Substitutions in a nanobody against a Mucilaginibacter surface polysaccharide biosynthesis protein

The target is an M949_RS01915 family surface polysaccharide biosynthesis protein from Mucilaginibacter, possibly a single domain of it: MRYKFTILLFLALLSSQLSKAQTYVKEILHDKVPVAFTGKLIDAYEFKDAAGLHLYILTKTEETSKVSIFGFGYTQHNGVFVKDWEIRDFSDLGILLRYTYTKIIDIDKDGLLESIFVYQLDPDRGDGSTWKMMVHYKNVKYVFRVHVPELDEDEYSVKWDKSFETLPKSVRKYLIDYWNMVADKEDLKGRYVLTDKIK

The starting nanobody, numbered sequentially along its chain, is: QVQLVESGGGLVQAGGSLRLSCAASGFTISSYIAYWYRQAPGKEREWVAAISSDSDIIRYADSVKGRFTISRDNAKNTVYLQMNSLKPEDTAVYYCNVLRLRPRGGPDNYWGQGTQVTVSA

Structure prediction before any mutation:
Amino acid sequence: MRYKFTILLFLALLSSQLSKAQTYVKEILHDKVPVAFTGKLIDAYEFKDAAGLHLYILTKTEETSKVSIFGFGYTQHNGVFVKDWEIRDFSDLGILLRYTYTKIIDIDKDGLLESIFVYQLDPDRGDGSTWKMMVHYKNVKYVFRVHVPELDEDEYSVKWDKSFETLPKSVRKYLIDYWNMVADKEDLKGRYVLTDKIK
Amino acid sequence: QVQLVESGGGLVQAGGSLRLSCAASGFTISSYIAYWYRQAPGKEREWVAAISSDSDIIRYADSVKGRFTISRDNAKNTVYLQMNSLKPEDTAVYYCNVLRLRPRGGPDNYWGQGTQVTVSA
């Protein structure tokens, strides 16, 4: 006899009662997105933190020879959503959205939520592909880049943006561990992982 | 002239209490998130507590939960930290920080000069 479903439902109801209306992250359906956006909706989130009510909207456009992605962050002021930041990128040969690695979370537990967005440019390109992890911390963008060459003997790179050193130590540690989880799941070779020795 | 000034620090025995204040001048804190941080000698500055502009969201570091209470009075342009059941490990310079997110160019971010708290065994 399987009663695990009943237990999971009870735990979910109990958790809902305990997590009343402080910080939250909620996925929004297309017809519930309260702002106009360009392209095809991939994901949309409403979230609330110490800075108020926010939207995170991920969209994509595809043309014959060009794929473009857009990420839009909004904060509500006096009932009106104002765009705080935008991510834009494109490729002639493809972009593989890794949206299962997208995350909105309070990394340093200070009451503001951070966003993490992962994607890959040119996944099947003859001169290699590039992974990007885009992080917004207090509305400032931080970019992590990995270049994976076609041939192992060709030049590769694993780089934080220079400004990454301005993040709190706990946030840097979390992001290192997060990327290394992604690298492990994606069967990337050991040289593509991060250590605390990389500036 | 934008300024945050902390006050209320001092020397106290373990188990005692202090109340810190952070008074803002030259701007209004009502649209800002407020934070308390602390830095012990030889250590990195660490986050202690946060309170949203309308006090709807309040967060504490695990090391101070149940002992410290952050609050604000927007009409007085002031943020507070009530510190109870103080331990020698709470000895640090305590800093007030206020932050407001804005489009492009990063946040509005102001720091006070700090106030010393010393907890004797």

Nothing here has been measured, and all structures and effects on binding are computed predictions.

Round 1 tests I33M+L101N+G106A, which is predicted to be very harmful. In the starting binder, Ile33 of CDR1 rests against target Ala50, Ala51 and Leu112, while Leu101 of CDR3 meets target Ala51, Lys138 and Asn139. Binder Gly106 only grazes target Val140. The variant cannot be placed reliably on the target. Putting a polar amide where leucine made nonpolar contacts is a plausible cause, but the three substitutions cannot be judged separately. The starting sequence remains the working design.

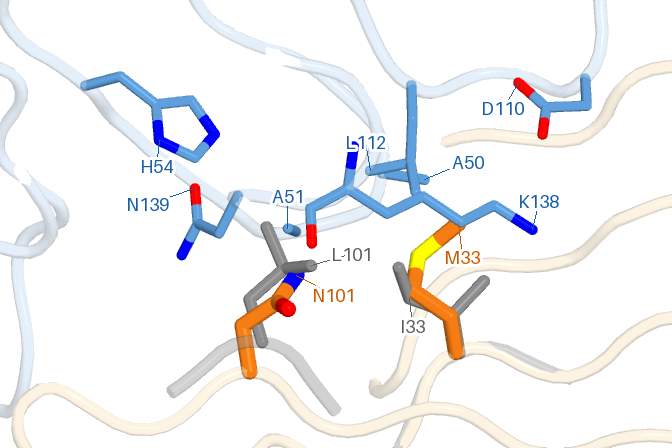
L101N and I33M overlaid on the starting pose near target Ala50, Ala51, Leu112, Lys138 and Asn139, with old side chains gray, new ones orange and target residues blue. In every panel, a dashed line is a polar contact in that particular model; the description keeps to bonds found in a majority of the models.

In round 2, I57F+R100V+R102T ranks far lower and is dropped. Binder Ile57, in CDR2, lies against target Thr23, Lys48, Asp49 and Ala50. In CDR3, Arg100 has no lasting contact and Arg102 just brushes target Asp84 and Asn139. The variant has no dependable binding mode. Losing both arginines could alter the loop's shape or the attraction to nearby acidic groups, though no single substitution can be blamed.

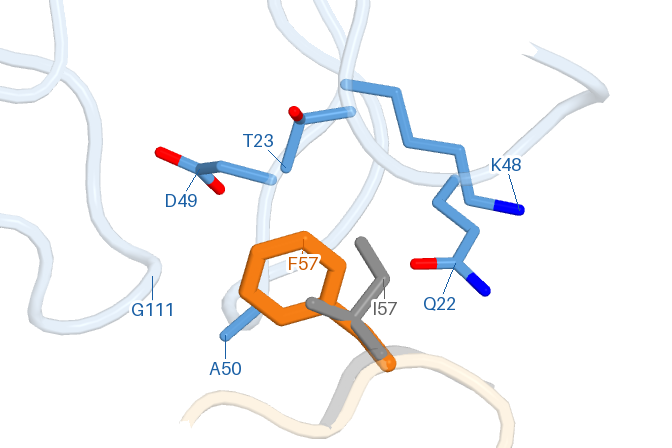
I57F overlaid on the starting pose beside target Thr23, Lys48, Asp49 and Ala50.

Round 3 makes S52D, which is expected to reduce affinity sharply and is discarded. Binder Ser52, in CDR2, sits against target Ala50, and with aspartate there the complex is no longer modelled with confidence. A carboxylate is costly to shield from water, and neighbouring target Asp49 may also repel it.

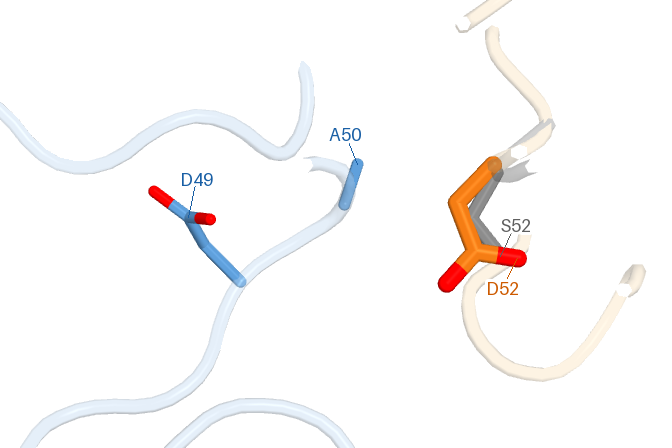
S52D overlaid on the starting pose next to target Asp49 and Ala50.

Round 4 tries S52R, and this too is predicted to be very harmful. The serine's contact with target Ala50 again gives way to an uncertain pose. Since both charges fare badly, repulsion from target Asp49 cannot be the whole explanation. More likely the site has little room for a larger, charged group. Ser52 stays.

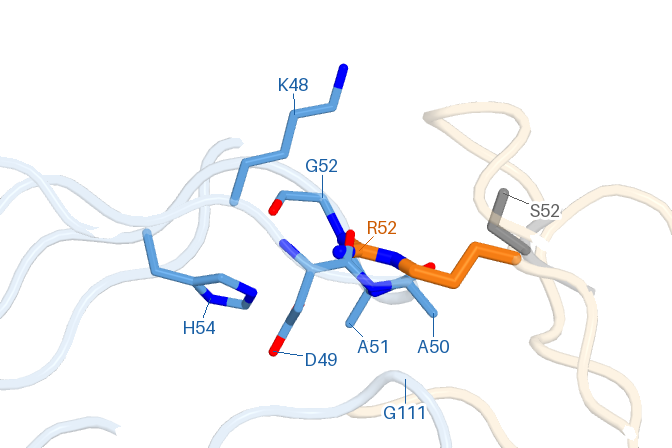
S52R overlaid on the starting pose among target Lys48, Asp49, Ala50 and Ala51.

Round 5 combines A50S+I57F+G106L, and the variant ranks higher. In CDR2, binder Ala50 only skimmed target Asp110, whereas the serine hydroxyl forms a hydrogen bond to that residue's backbone. Phe57 keeps target Thr23, Asp49 and Ala50, leaves Lys48 and reaches Ala21 and Gln22. Binder Leu106 is as marginal as the glycine was, but adjacent Pro107 now settles against target Val140. Binder Ile33 loses target Leu112, and binder Asp56 loses its salt bridge to target Lys48. The hydrogen bond and the broad ring may outweigh these losses, although the credit belongs to the set. Evidently I57F is tolerable in different company from that of round 2. All three substitutions enter the working design.

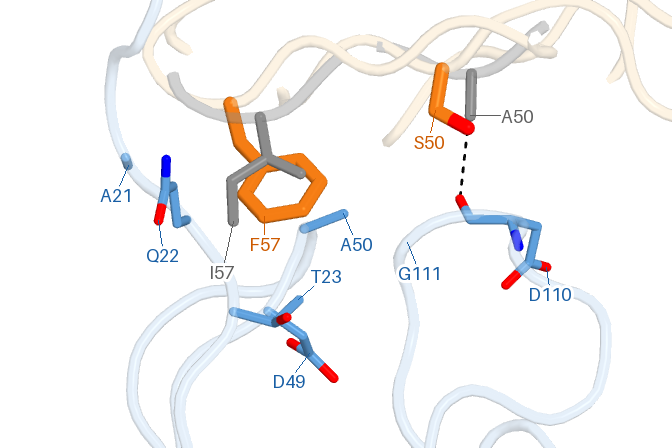
I57F and A50S with target Ala21, Gln22, Thr23, Asp49, Ala50 and Asp110.

Round 6 tests F57L, which is expected to reduce affinity. Leucine holds on to target Ala21, Gln22, Asp49 and Ala50 but lets go of Thr23, and binder Pro107 leaves target Val140. The salt bridge between binder Asp56 and target Lys48 returns without making up the difference. This single substitution suggests that a flat ring covers the patch better than a branched aliphatic side chain, so Phe57 is kept.

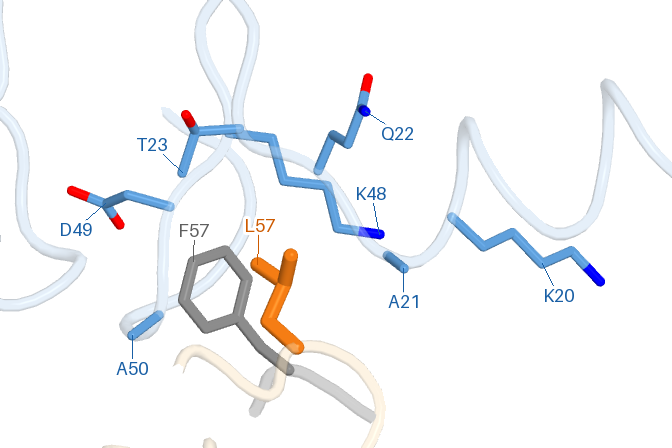
F57L beside target Ala21, Gln22, Thr23, Asp49 and Ala50.

With N97Q in round 7, the design ranks lower. Binder Asn97, at the base of CDR3, lightly touches target Lys138, while the longer glutamine finds no consistent partner. Binder Ile33 regains target Leu112, but Pro107 loses target Val140. These small shifts do not clearly explain the result, and the asparagine stays.

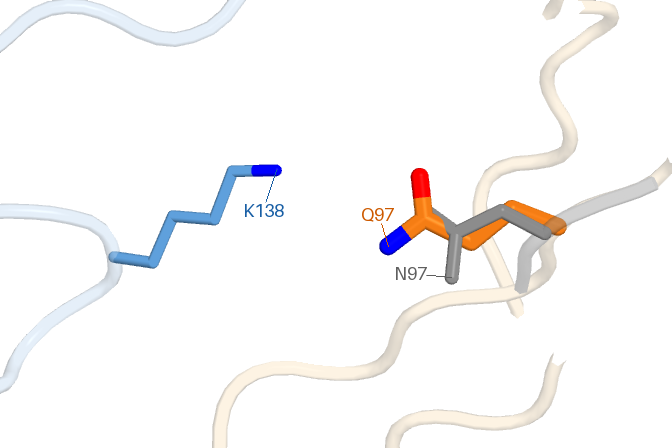
N97Q near target Lys138.

Round 8 introduces L101V+R104Y+P107Q, predicted to be strongly harmful. In the working design, Leu101 contacts target Ala51, Leu112, Lys138 and Asn139, Arg104 makes a backbone-to-backbone hydrogen bond with target Asp84, and Pro107 leans on target Val140. The variant yields no trustworthy complex. Valine has less reach than leucine, and replacing proline loosens the backbone, so CDR3 may be disturbed in several ways at once. The set is rejected.

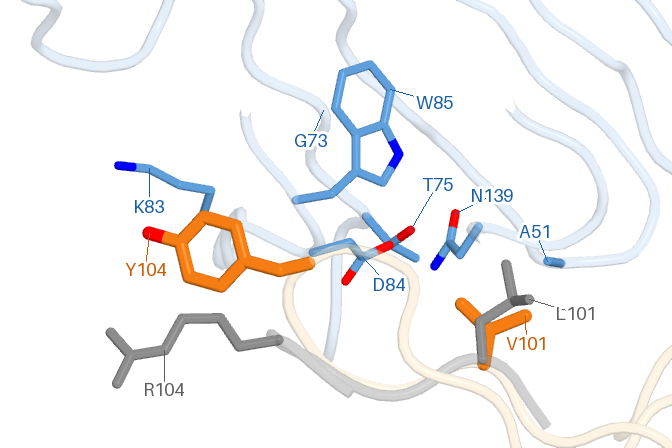
L101V and R104Y overlaid on the working design's pose near target Ala51, Lys83, Asp84 and Asn139.

In round 9, S55T+F57L+L106F ranks much lower and is set aside. The backbone of binder Ser55, in CDR2, hydrogen-bonds to target Lys20, a contact that Thr55 lacks. Leu57 again covers less than phenylalanine, this time missing target Ala21, and Phe106 still only grazes target Val140. Elsewhere, binder Ser50 loses its hydrogen bond, and Pro103 and Pro107 come away from target Val82 and Val140. Binder Ile33 regains target Leu112, Tyr35 bonds to the backbone of target Asp110, and Arg59 forms a salt bridge with target Asp106. New polar contacts apparently do not compensate for what CDR2 and CDR3 give up.

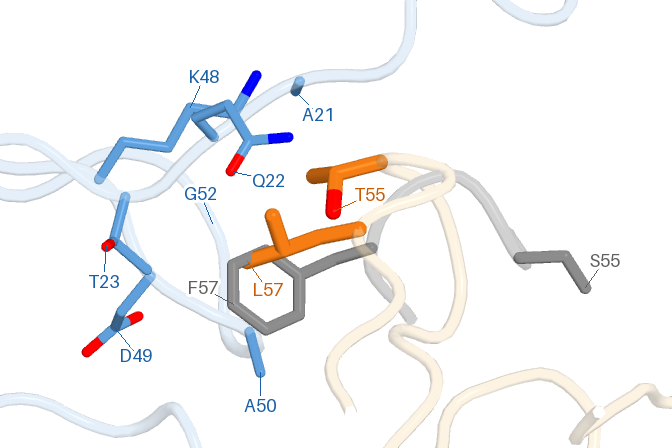
F57L and S55T with target Ala21, Gln22, Thr23, Asp49 and Ala50.

Round 10 makes L101Y, which is expected to enhance affinity. Tyrosine retains the leucine's contacts with target Ala51, Leu112, Lys138 and Asn139 and extends to His54. Its ring probably fills this site more completely, with a hydroxyl that tolerates the polar rim. Binder Ile33 also recovers target Leu112, and framework Glu44 gains a hydrogen bond to the backbone of target Lys169 and a salt bridge with Arg172. Tyr101 joins the working design.

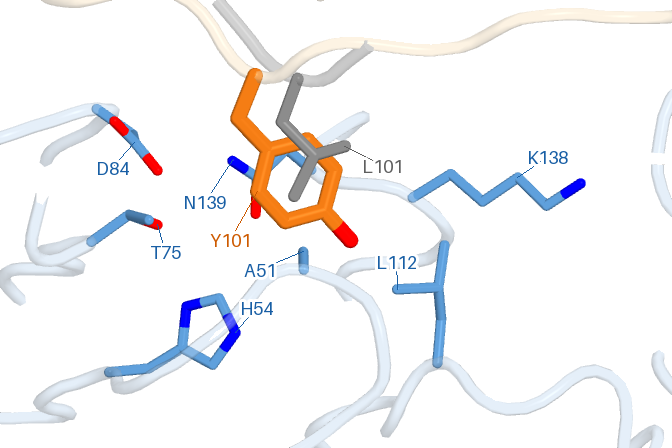
L101Y among target Ala51, His54, Leu112, Lys138 and Asn139.

Round 11 tests I33Y+F57Y+R59Y, with a large predicted loss of affinity. Beforehand, binder Ile33 fits against target Ala50, Ala51 and Leu112, Phe57 spans target Ala21 to Thr23 along with Asp49 and Ala50, and Arg59 of CDR2 hydrogen-bonds to the backbone of target Ala21. Afterwards, no credible pose emerges. The tyrosines may crowd a surface that is already closely fitted, but their individual effects are unknown. None is carried forward.

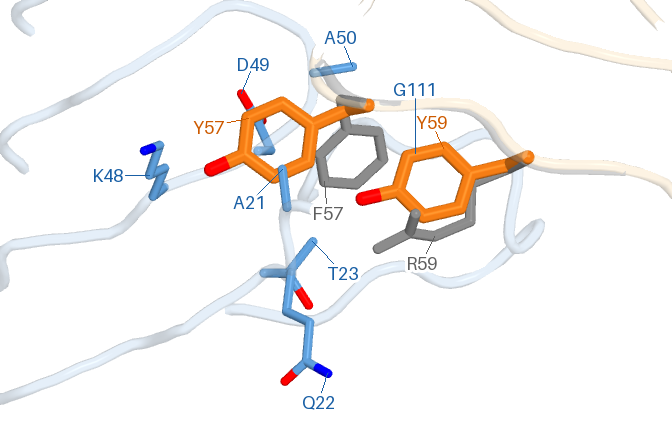
F57Y and R59Y overlaid on the working design's pose near target Ala21, Gln22, Thr23 and Ala50.

In round 12, Y101Q is predicted to be very harmful. Glutamine makes a new hydrogen bond to target Thr75 and stays against Asn139, but it abandons Ala51, His54, Leu112 and Lys138. Binder Glu44 also loses its bond to target Lys169. As both leucine and tyrosine serve here, the site seems to need a sizeable nonpolar surface, which a hydrogen bond cannot replace. Tyr101 is retained.

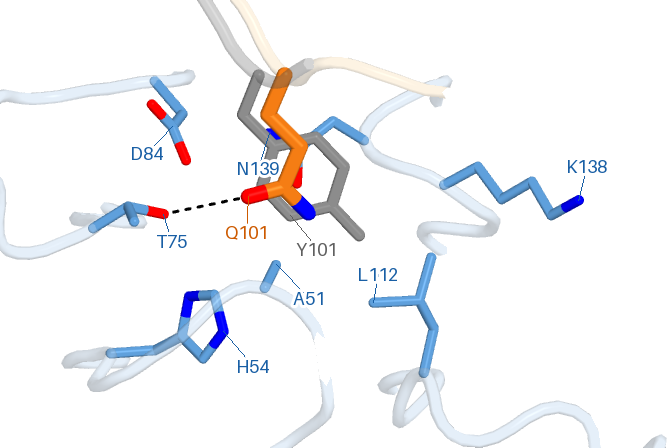
Y101Q with target Ala51, His54, Thr75, Leu112, Lys138 and Asn139.

Round 13 makes L106I, which is predicted to be harmless but no real improvement. The leucine's faint contact with target Val140 disappears, while binder Pro107 picks up target Asn139. Binder position 106 appears to lie at the fringe of the interface, where the choice between these isomers matters little. The working design keeps leucine.

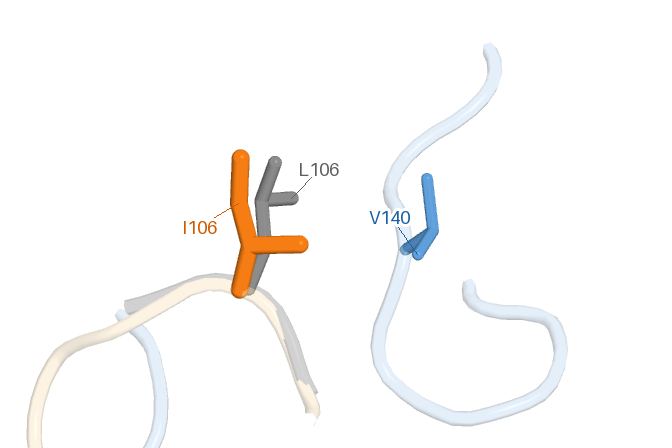
L106I near target Val140.

Round 14 combines S50A+Y101L+P107I, and the result ranks far lower. Alanine at binder position 50 cannot make the serine's hydrogen bond to target Asp110. Leu101 keeps only target Ala51 and Asn139, and Ile107 makes glancing contact with target Lys138, Asn139 and Val140 where proline sat firmly on Val140. Framework Tyr37 also loses a hydrogen bond to target Lys138. Round 10 already favors tyrosine over leucine, but the shares of the other two substitutions are unresolved. The set is dropped.

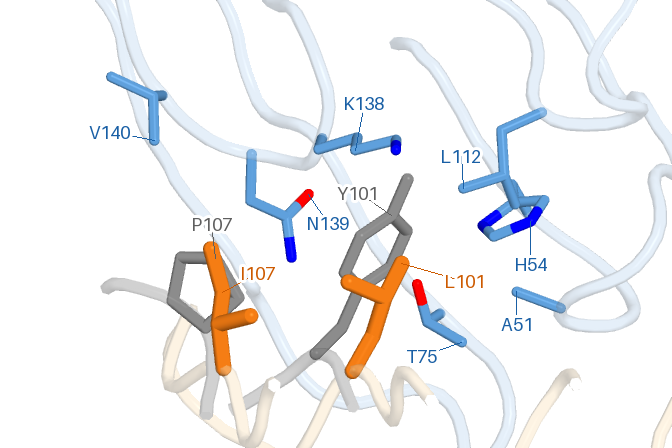
Y101L and P107I with target Ala51, His54, Lys138, Asn139 and Val140.

In round 15, Y35F is predicted to be helpful. Binder Tyr35, in CDR1, lies against target Asp110, and phenylalanine keeps that contact while adding Leu112. Removing the hydroxyl may let the ring sit closer to the leucine and avoid burying a polar group. The gain comes even though binder Ser52 leaves target Ala50 and Tyr101 leaves target Leu112. Phe35 becomes part of the working design.

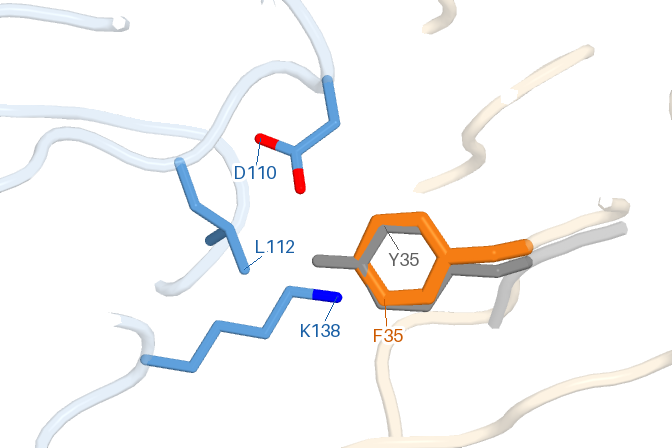
Y35F beside target Asp110, Leu112 and Lys138.

Round 16 tests A34G, which ranks about the same. Neither alanine nor glycine at this CDR1 position makes a persistent contact with the target, consistent with a methyl group that plays no direct part in the interface. Ala34 stays.

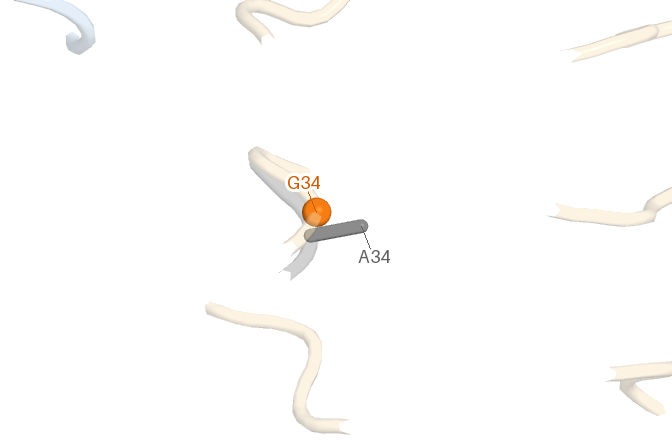
A34G, with no target residue close enough to be drawn.

Round 17 introduces Y101E+R102L+P103Y, which is expected to reduce affinity greatly. In the working design, Tyr101 contacts target Ala51, His54, Lys138 and Asn139, Arg102 brushes target Asp84, and Pro103 nestles against target His77 and Val82. The variant's placement is too uncertain to assign contacts. Glutamate in place of the ring would fit the pattern of round 12, though losing the arginine or the proline may also matter. The working design is unchanged.

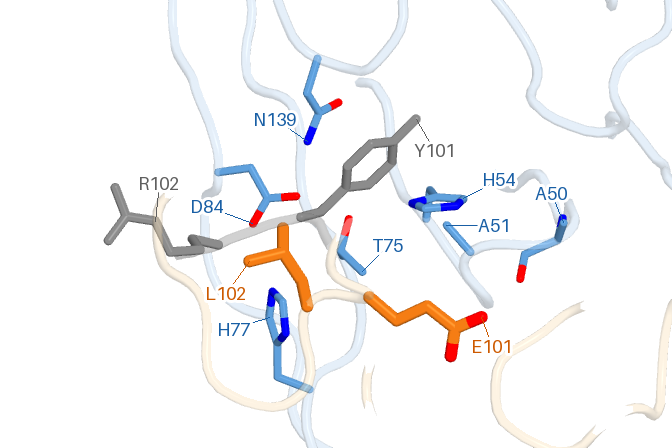
Y101E and R102L overlaid on the working design's pose near target Ala51, His54, Asp84 and Asn139.

The best design overall is the one from round 15, carrying Y35F+A50S+I57F+L101Y+G106L. It ranks far higher than the start, and its interface is predicted with confidence. Its sequence is: QVQLVESGGGLVQAGGSLRLSCAASGFTISSYIAFWYRQAPGKEREWVASISSDSDFIRYADSVKGRFTISRDNAKNTVYLQMNSLKPEDTAVYYCNVLRYRPRGLPDNYWGQGTQVTVSA

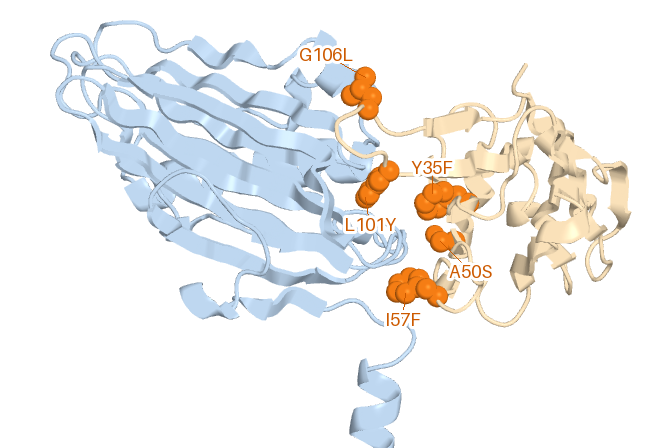
The whole final complex, with the target pale blue, the binder pale orange and the side chains that differ from the start as orange spheres.

The predictions favor aromatic side chains at three binder positions, each supported by a single substitution. Tyr101 covers target Ala51, His54, Lys138 and Asn139. Phe57 covers target Ala21 to Thr23, Ala50 and Gly111. Phe35, preferred to tyrosine, meets target Asp110 and Leu112.

Around these rings, the modelled interface uses nonpolar contacts from binder Ile33 to target Ala50, Ala51 and Leu112, from Trp47 to target Lys109 and Asp110, and from Leu99 to target Lys138. Binder Pro103 and Pro107 seat CDR3 on target His77, Val82 and Val140. Hydrogen bonds join binder Ser50 to the backbone of target Asp110, Tyr37 to target Lys138, and the backbone of Arg104 to that of target Lys83, despite their like charges. None of these supporting residues is tested alone, so their roles are less certain.

The predictions argue against large or charged side chains at binder position 52, a polar residue such as glutamine in place of the ring at 101, leucine at 57 and glutamine at 97. Conservative changes at binder positions 34 and 106 make little difference. On this target, extra salt bridges and hydrogen bonds are not expected to repay a loss of close nonpolar contact.